# Sequence variants of a minibinder against an anti-sigma factor antagonist

The starting design was an 82-residue minibinder built around five strands and their connecting loops. Its target was an anti-sigma factor antagonist from Actinomycetota, and how it sat on that protein could not be predicted with confidence.

Target sequence: MRDTASKLDPTPVPPNVHSHLRVEVRSEPRATVLAVSGELDLASSPALEEALERVRESDPATLILDLRELVFIDSTGLSVLVKADQRARETGKRFGLVNGPSQVQRLLVLTGLTERLTMADTPEELLSGD

Starting binder sequence: SNEDLIWLAIVAIYKDGSIYVLILDKDGNVVKYESGLTLDEAIKVVKDVMDEYDLKILEIIEYDNGKPGVKIFIIKLIPKNQ

Predicted starting complex, target first:
């Protein structure tokens, strides 16, 4: 017959439950834009990774992550951004970030990522090619 | 310049004591990502990468992100003799 039940032992609710992350995907004429709001951390990074995987199915030539509504990011969140940039470079696609609020931006400055990633204050700047 | 040679080890320490380490090379590629580490394990992860790639610590920065329950340290690494 089938299985015996007897699943035990749950993991406790994790400490440090973070606020909800929201990812809104917009397909625009010159780019696919993912607008990210809330907190990007260990708990929420899978949601952004999932959204990125779905966007890859359409294989956009330009992908923009809009961080303007992001209020927190940690090393897990940074890894998602860096991996997305790495994938774009490996596949010959463009990837850019719209700058977030000061607390997020300062982490990117301190890590030197503002010098490695393509970033601007608006999506239009990312598309203009300066 | 020096900035073109810098690797990063980004270490997040959560209130429960668990530690997450992300290491990026000079080009921004992920070299290592480890989660749920103890302190001794996190130290070993960073030291192993430093030994493998012949790196030394240039600077350690504590980043206060304003969120309680997590501390972030940014460790700048550079090739030895640079």
């Amino acid at each position: 017959m089938r299985d015996t039940a007897s699943k035990l032992d749950p993991t406790p609710v994790p400490p440090n439950v973070h606020s909800h992350l929201r990812v809104e995907v917009r397909s625009e004429p010159r780019a696919t834009v993912l607008a990210v709001s809330g907190e990007l951390d260990l708990a929420s990074s899978p949601a952004l990774e999932e959204a990125l995987e779905r966007v890859r199915e359409s294989d956009p030539a330009t992908l923009i992550l809009d961080l303007r509504e992001l209020v927190f990011i940690d090393s897990t969140g940074l890894s998602v951004l860096v991996k997305a940039d790495q994938r774009a470079r490996e596949t010959g696609k463009r990837f850019g970030l719209v700058n977030g609020p000061s607390q997020v931006q300062r982490l990117l400055v301190l890590t030197g990522l503002t010098e490695r990633l393509t970033m601007a204050d608006t999506p239009e700047e990312l598309l203009s090619g300066d | 310049s020096n900035e073109d040679l810098i690797w990063l080890a980004i270490v997040a320490i959560y209130k429960d004591g668990s530690i997450y380490v992300l290491i990026l090379d000079k080009d921004g590629n992920v070299v290592k990502y480890e989660s749920g580490l103890t302190l001794d394990e996190a130290i070993k992860v960073v030291k192993d990468v430093m030994d493998e790639y012949d790196l030394k610590i240039l600077e350690i920065i504590e980043y206060d992100n304003g969120k309680p329950g997590v501390k972030i340290f940014i460790i700048k690494l550079i090739p030895k003799n640079q």

All structures and binding changes described here were computed, and none was measured. Each trial made one edit to the reference, meaning the best design up to that point, and was ranked against it.

## The binder's first three strands and nearby loops

Trial 1 put aspartate in place of Leu5, in the loop near the binder's N-terminus, and predicted binding was reduced. The edit exchanged a hydrophobic side chain for a short, negatively charged one. Neither version had a reliable position on the target, so contacts could not explain the result.

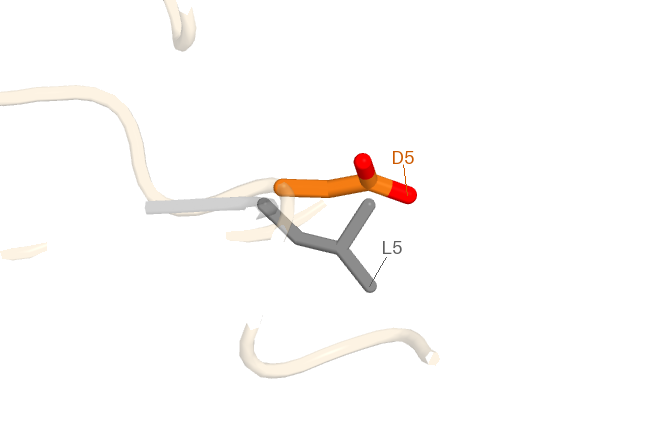
Aspartate in place of binder Leu5, with the old side chain gray and the new one orange; target residues, blue in the close-ups, were too distant to be drawn here. Here and below, any dashes link polar atoms that lie close in one sampled model; the text follows the consensus of the predictions, so the two can differ.

In trial 2, methionine in place of Leu24 on strand 2 ranked worse. Methionine kept the hydrophobic character but was longer, unbranched and more flexible. Shape may therefore have mattered here, although the binder's placement was uncertain with either residue.

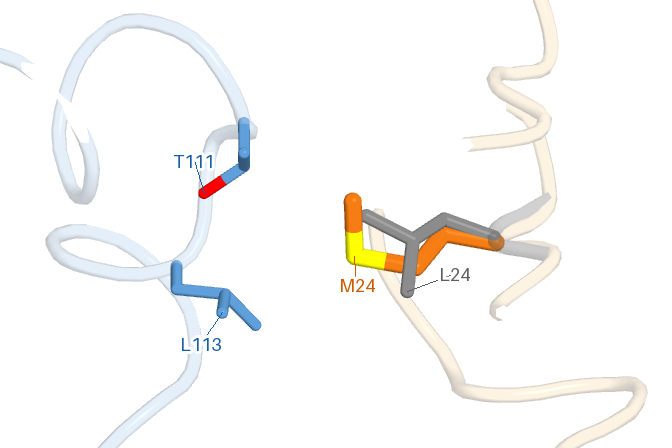
Methionine in place of binder Leu24, with the old binder laid onto the new pose and target Thr111 and Leu113 shown.

Arginine in place of Tyr14, on strand 1, was predicted to destabilize the complex in trial 3. A flat aromatic ring gave way to a flexible, positively charged chain. Without a dependable model of the interface, loss of the ring could not be separated from gain of the charge.

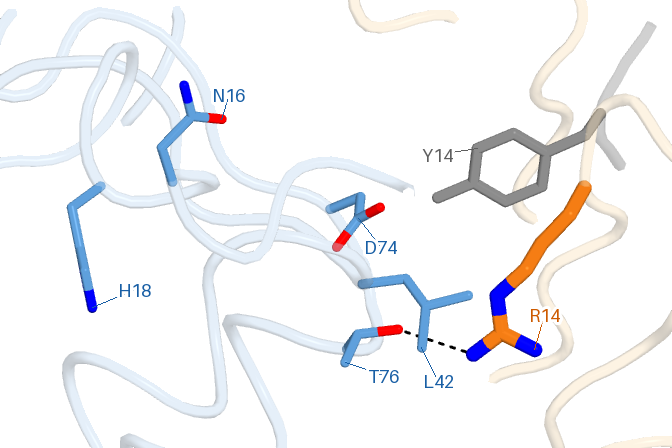
Arginine in place of binder Tyr14, with target Leu42, Asp74 and Thr76 among the residues drawn.

Trial 4 tested phenylalanine in place of Tyr33 on strand 3, and predicted binding was essentially unchanged. The tyrosine hydroxyl appeared to matter little in this design, whose docking remained unresolved. The edit was not carried forward.

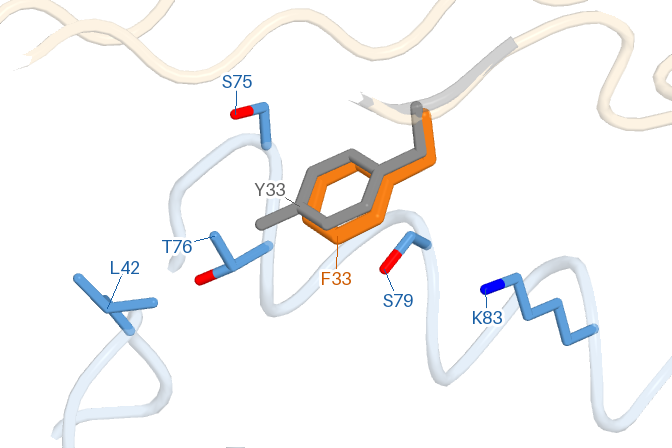
Phenylalanine in place of binder Tyr33, shown with target Ser75, Thr76 and Ser79.

With glutamate in place of Lys26, a binder loop residue, trial 5 ranked worse. The edit reversed a charge in the loop following strand 2. Both poses were too uncertain to tie that reversal to any partner on the target.

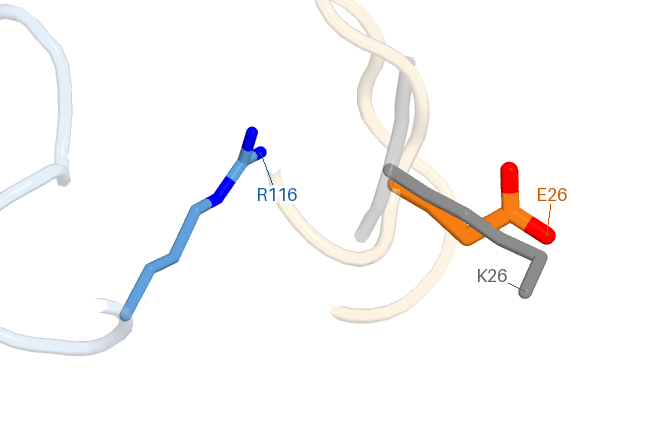
Glutamate in place of binder Lys26, shown with target Arg116.

Serine in place of Leu24 reduced predicted binding in trial 6. Again there were no trustworthy contacts to compare. Since both a small polar residue and the flexible methionine had ranked below leucine, this strand 2 position seemed to prefer leucine's branched, nonpolar shape.

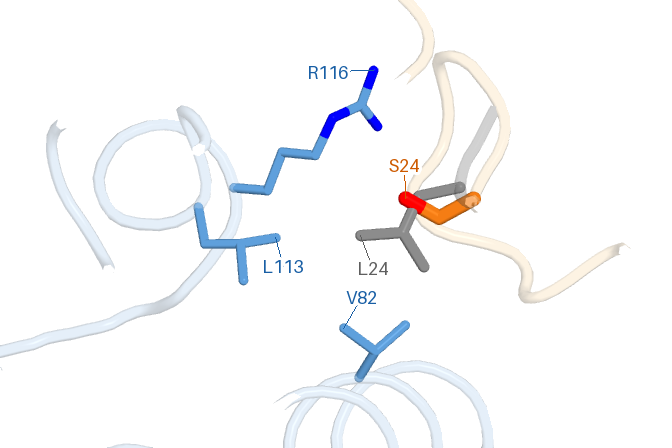
Serine in place of binder Leu24, shown with target Val82, Leu113 and Arg116.

## Binder strands 1, 4 and 5 and the loop after strand 4

Trial 7 introduced aspartate in place of Leu77 on strand 5 and ranked worse. Aspartate is generally a poor strand former, so the cost may have arisen within the binder's own fold. The interface was too poorly defined to offer an explanation.

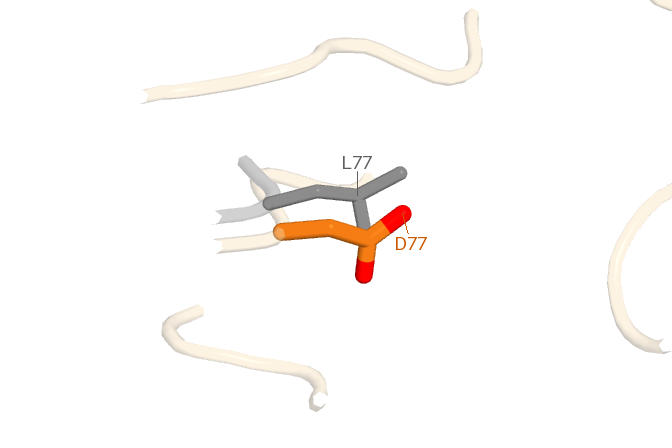
Aspartate in place of binder Leu77, with no target residue near enough to be drawn.

In trial 8, tryptophan in place of Ile10 on strand 1 was predicted to destabilize the complex. The large indole ring may have been harder to accommodate than the compact isoleucine. No particular clash could be identified, because neither variant docked convincingly.

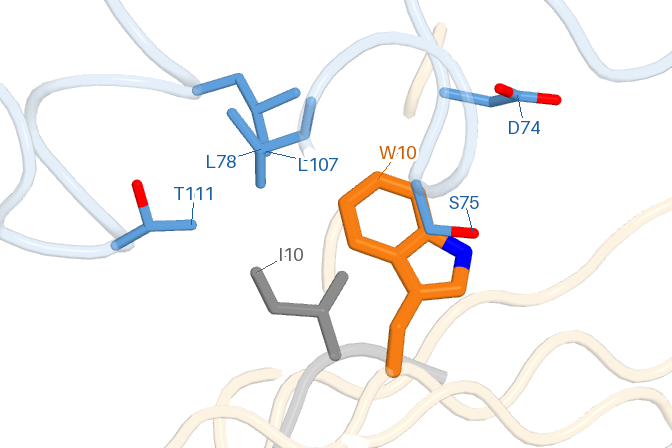
Tryptophan in place of binder Ile10, shown with target Ser75, Leu78, Leu107 and Thr111.

Predicted binding was reduced in trial 9, which put lysine in place of Ile61 on strand 4. A hydrophobic, beta-branched residue well suited to a strand became a long, charged one. With the placement still unsettled, it was unclear whether the fold or the interface was affected.

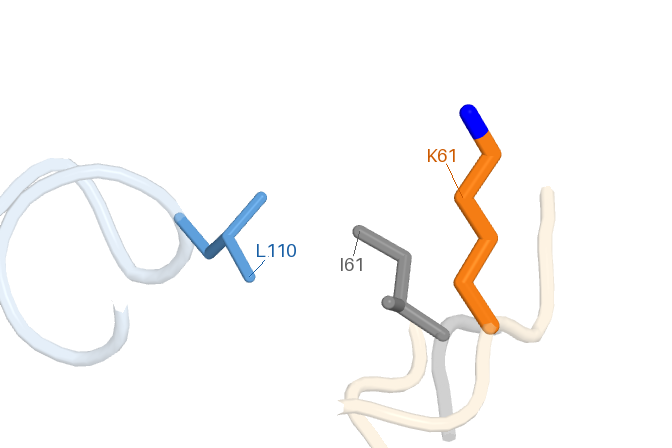
Lysine in place of binder Ile61, shown with target Leu110.

Isoleucine in place of Lys67, in the loop between strands 4 and 5, ranked worse in trial 10. The loop lost a positive charge and gained a nonpolar group, but neither model gave reliable contacts. The starting design remained the reference.

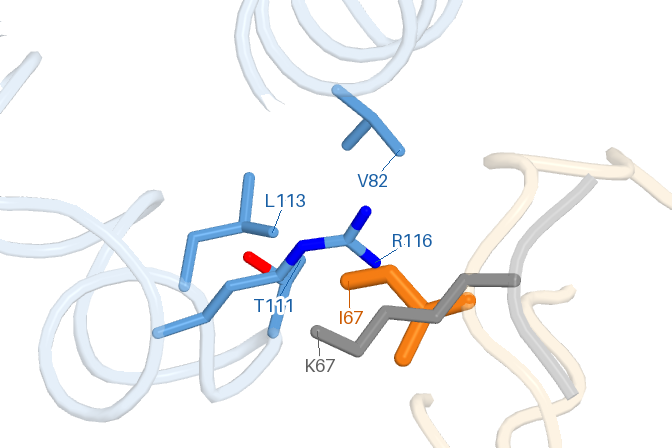
Isoleucine in place of binder Lys67, with the old binder laid onto the new pose and target Val82, Thr111, Leu113 and Arg116 shown.

Trial 11 put threonine in place of Ala12 on strand 1, and predicted binding was improved. The binder now took up a well-defined position, in which its Thr12 rested against target Asp74 and formed hydrogen bonds with both the backbone and the side chain of target Ser75. Threonine suits a strand and carries a hydroxyl that alanine lacks, so it plausibly anchored the binder at this polar site at the start of a target helix. This variant became the reference.

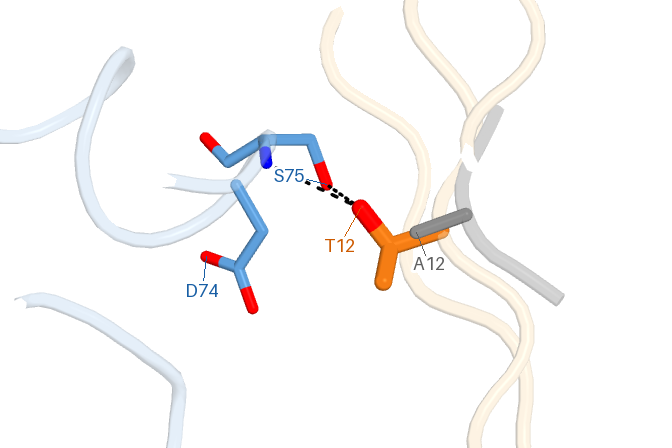
Threonine in place of binder Ala12, shown with target Asp74 and Ser75.

Valine in place of Lys67 was predicted to destabilize the complex in trial 12. In the reference, this loop lysine formed salt bridges with target Glu39 and Asp41 and lay against target Phe72. With valine, the binder could no longer be placed reliably. Together with the isoleucine result, this suggested that the position needed a positive charge to complement the acidic target loop.

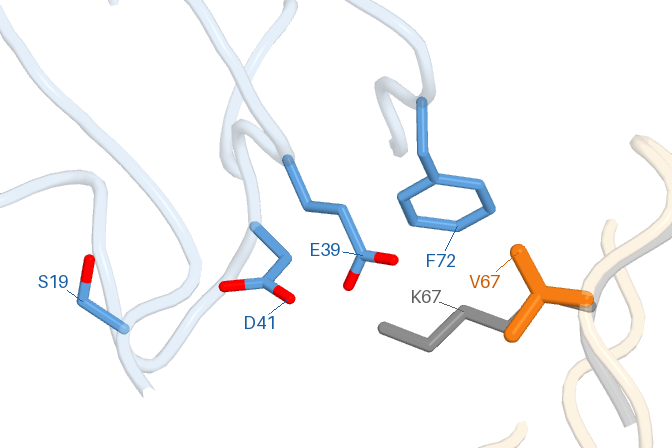
Valine in place of binder Lys67, shown with target Glu39, Asp41 and Phe72.

In trial 13, phenylalanine in place of Tyr63, in the same loop, ranked better. Tyrosine had formed a hydrogen bond with the backbone of target Gln103 and touched target Arg106, Leu107 and Leu110. Phenylalanine gave up that bond but packed against all of these residues, while the backbones of binder Asp64 and Asn65 gained hydrogen bonds to target Gln103. Removing the hydroxyl may have let the loop settle more favorably against the target helix. The edit was carried forward.

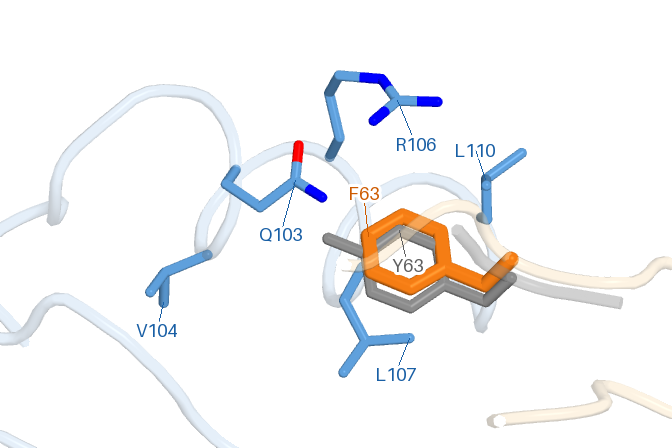
Phenylalanine in place of binder Tyr63, shown with target Gln103, Arg106, Leu107 and Leu110.

## The interface along binder strands 2 and 5

Trial 14 tested glycine in place of Ile74 on strand 5, and predicted binding was greatly reduced. The isoleucine had nestled against target Leu107, Leu110 and Thr111, whereas glycine made no persistent contact. The hydrogen bonds from the backbones of binder Asp64 and Asn65 to target Gln103 also disappeared, although binder Leu22 gained a contact with target Ser75. Removing the side chain probably left a largely hydrophobic patch uncovered, and glycine's flexibility may also have loosened the strand.

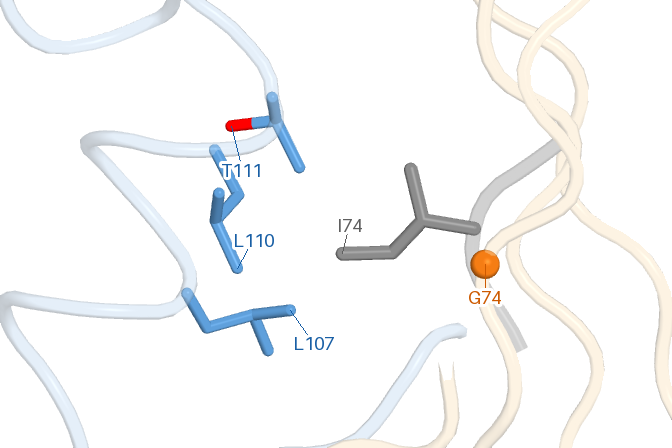
Glycine in place of binder Ile74, shown with target Leu107, Leu110 and Thr111.

Alanine in place of Tyr20, on strand 2, ranked far better in trial 15. The position lost its contact with target Leu42 but kept its backbone hydrogen bond to target Ser75. The gains appeared at neighboring residues: binder Tyr14 now leaned on target Asp74 and formed a hydrogen bond with target Thr76, and binder Leu22 reached target Ser75. The bulky ring at position 20 had probably kept these neighbors from seating fully. The alanine variant became the reference.

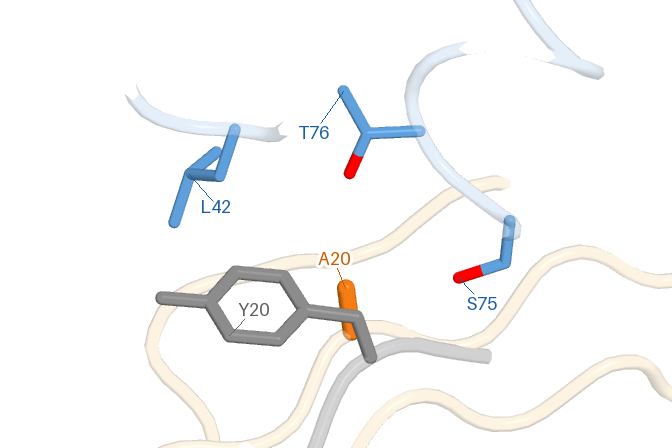
Alanine in place of binder Tyr20, shown with target Leu42, Ser75 and Thr76.

In trial 16, threonine in place of Ile72 on strand 5 was predicted to destabilize the complex. Isoleucine had pressed against target Phe72 and Asp74, while the smaller, more polar threonine only grazed target Asp74 and Leu107. Binder Asn65 gained a hydrogen bond to the backbone of target Ile73. However, binder Tyr14 lost its bond to the backbone of target Leu42, and binder Leu22 and Ser35 lost contact with target Ser75 and Leu42, respectively. Nonpolar bulk at this position thus seemed to support packing across the sheet.

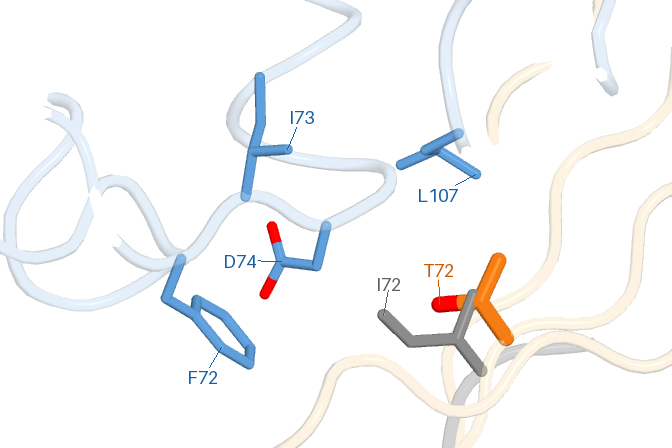
Threonine in place of binder Ile72, shown with target Phe72, Ile73, Asp74 and Leu107.

## The interface around target Thr111, Arg116 and Ser75

Trial 17 put asparagine in place of Leu8 on strand 1, an edit predicted to stabilize the complex. Leucine had simply rested on target Thr111; asparagine kept that contact and added a hydrogen bond to the same residue's backbone. New hydrogen bonds also linked binder Asn29 to target Arg116 and binder Lys76 to the backbone of target Leu110. In exchange, binder Asn29 lost its bond to target Arg89, and the backbones of binder Lys26 and Val30 lost theirs to target Arg116 and Gln86, respectively. An amide probably suited the accessible target backbone here, though the wider rearrangement may have contributed. The edit was retained in the reference.

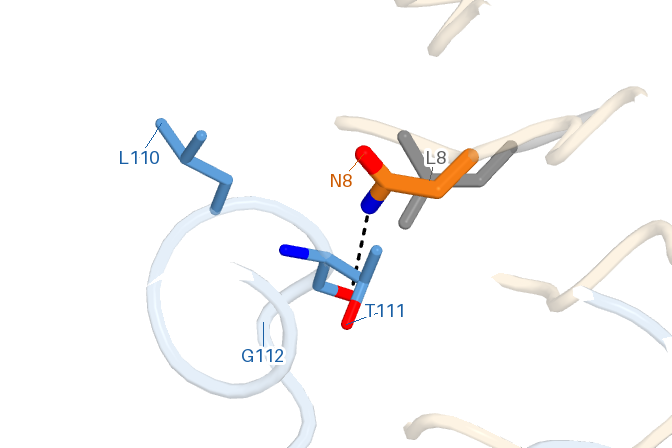
Asparagine in place of binder Leu8, shown with target Leu110, Thr111 and Gly112.

Aspartate in place of Asn29, in a binder loop, left predicted binding about the same in trial 18. The hydrogen bond to target Arg116 became a salt bridge. Any added attraction may have been offset by the cost of drawing charged groups out of water, and the reference kept asparagine.

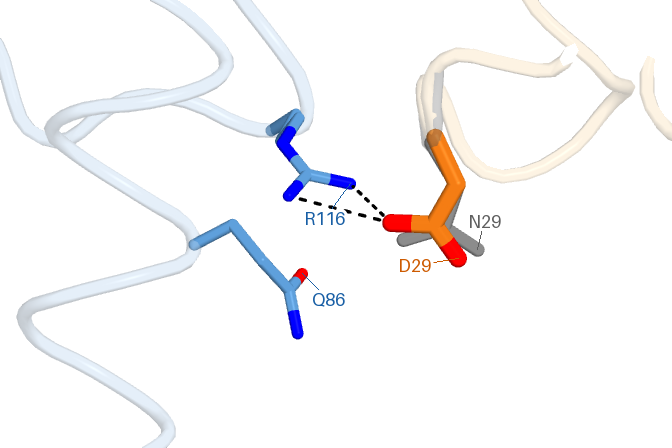
Aspartate in place of binder Asn29, shown with target Gln86 and Arg116.

In trial 19, serine in place of Ala20 on strand 2 ranked roughly level with the reference and was not adopted. Both residues made the same backbone hydrogen bond to target Ser75, and the hydroxyl added no contact. This agreed with the inference that small size mattered more than polarity at this position.

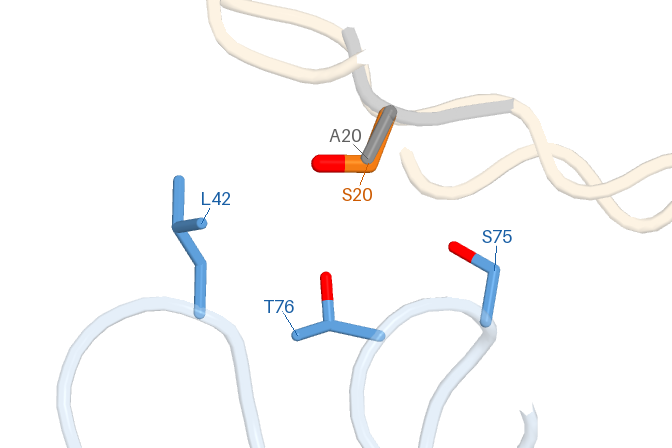
Serine in place of binder Ala20, shown with target Leu42, Ser75 and Thr76.

## The interface as a whole

The best design was the one from trial 17. It carried threonine in place of Ala12, phenylalanine in place of Tyr63, alanine in place of Tyr20 and asparagine in place of Leu8. It ranked far better than the starting design, and its interface was predicted with confidence.

Final binder sequence: SNEDLIWNAIVTIYKDGSIAVLILDKDGNVVKYESGLTLDEAIKVVKDVMDEYDLKILEIIEFDNGKPGVKIFIIKLIPKNQ

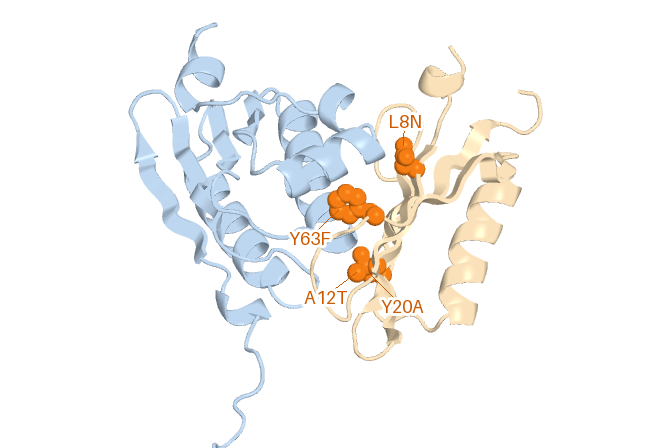
The whole final complex, with the target pale blue, the binder pale orange and the side chains that differ from the start as orange spheres.

At target Asp74, Ser75 and Thr76, the predictions favored close hydrogen bonding, supplied by threonine at binder position 12 and tyrosine at 14. They also favored a small residue, alanine or serine, at binder position 20. Binder Ile10 and Leu22 packed alongside, against target Ser75 and Leu78, and binder Leu24 met target Leu113. Binder Tyr33 formed a hydrogen bond with target Thr76, but its hydroxyl was tested only before the pose was defined, when removing it made little difference.

Around that polar center, the predictions favored substantial nonpolar side chains: binder Phe63 and Ile74 against target Leu107 and Leu110, and binder Ile72 against target Phe72. Toward the edges they favored polar partners, with binder Lys67 facing target Glu39 and Asp41 and binder Asn8 meeting the backbone of target Thr111. Asparagine and aspartate served about equally at binder position 29, opposite target Arg116.

The predictions argued most strongly against glycine at binder position 74 and a bulky tyrosine at 20. They also disfavored threonine at binder position 72 and branched hydrophobic residues in place of the lysine at 67. With less structural support, they favored keeping binder Leu5, Leu24, Ile61 and Leu77 as they were, and avoiding tryptophan at binder position 10, arginine at 14 and glutamate at 26.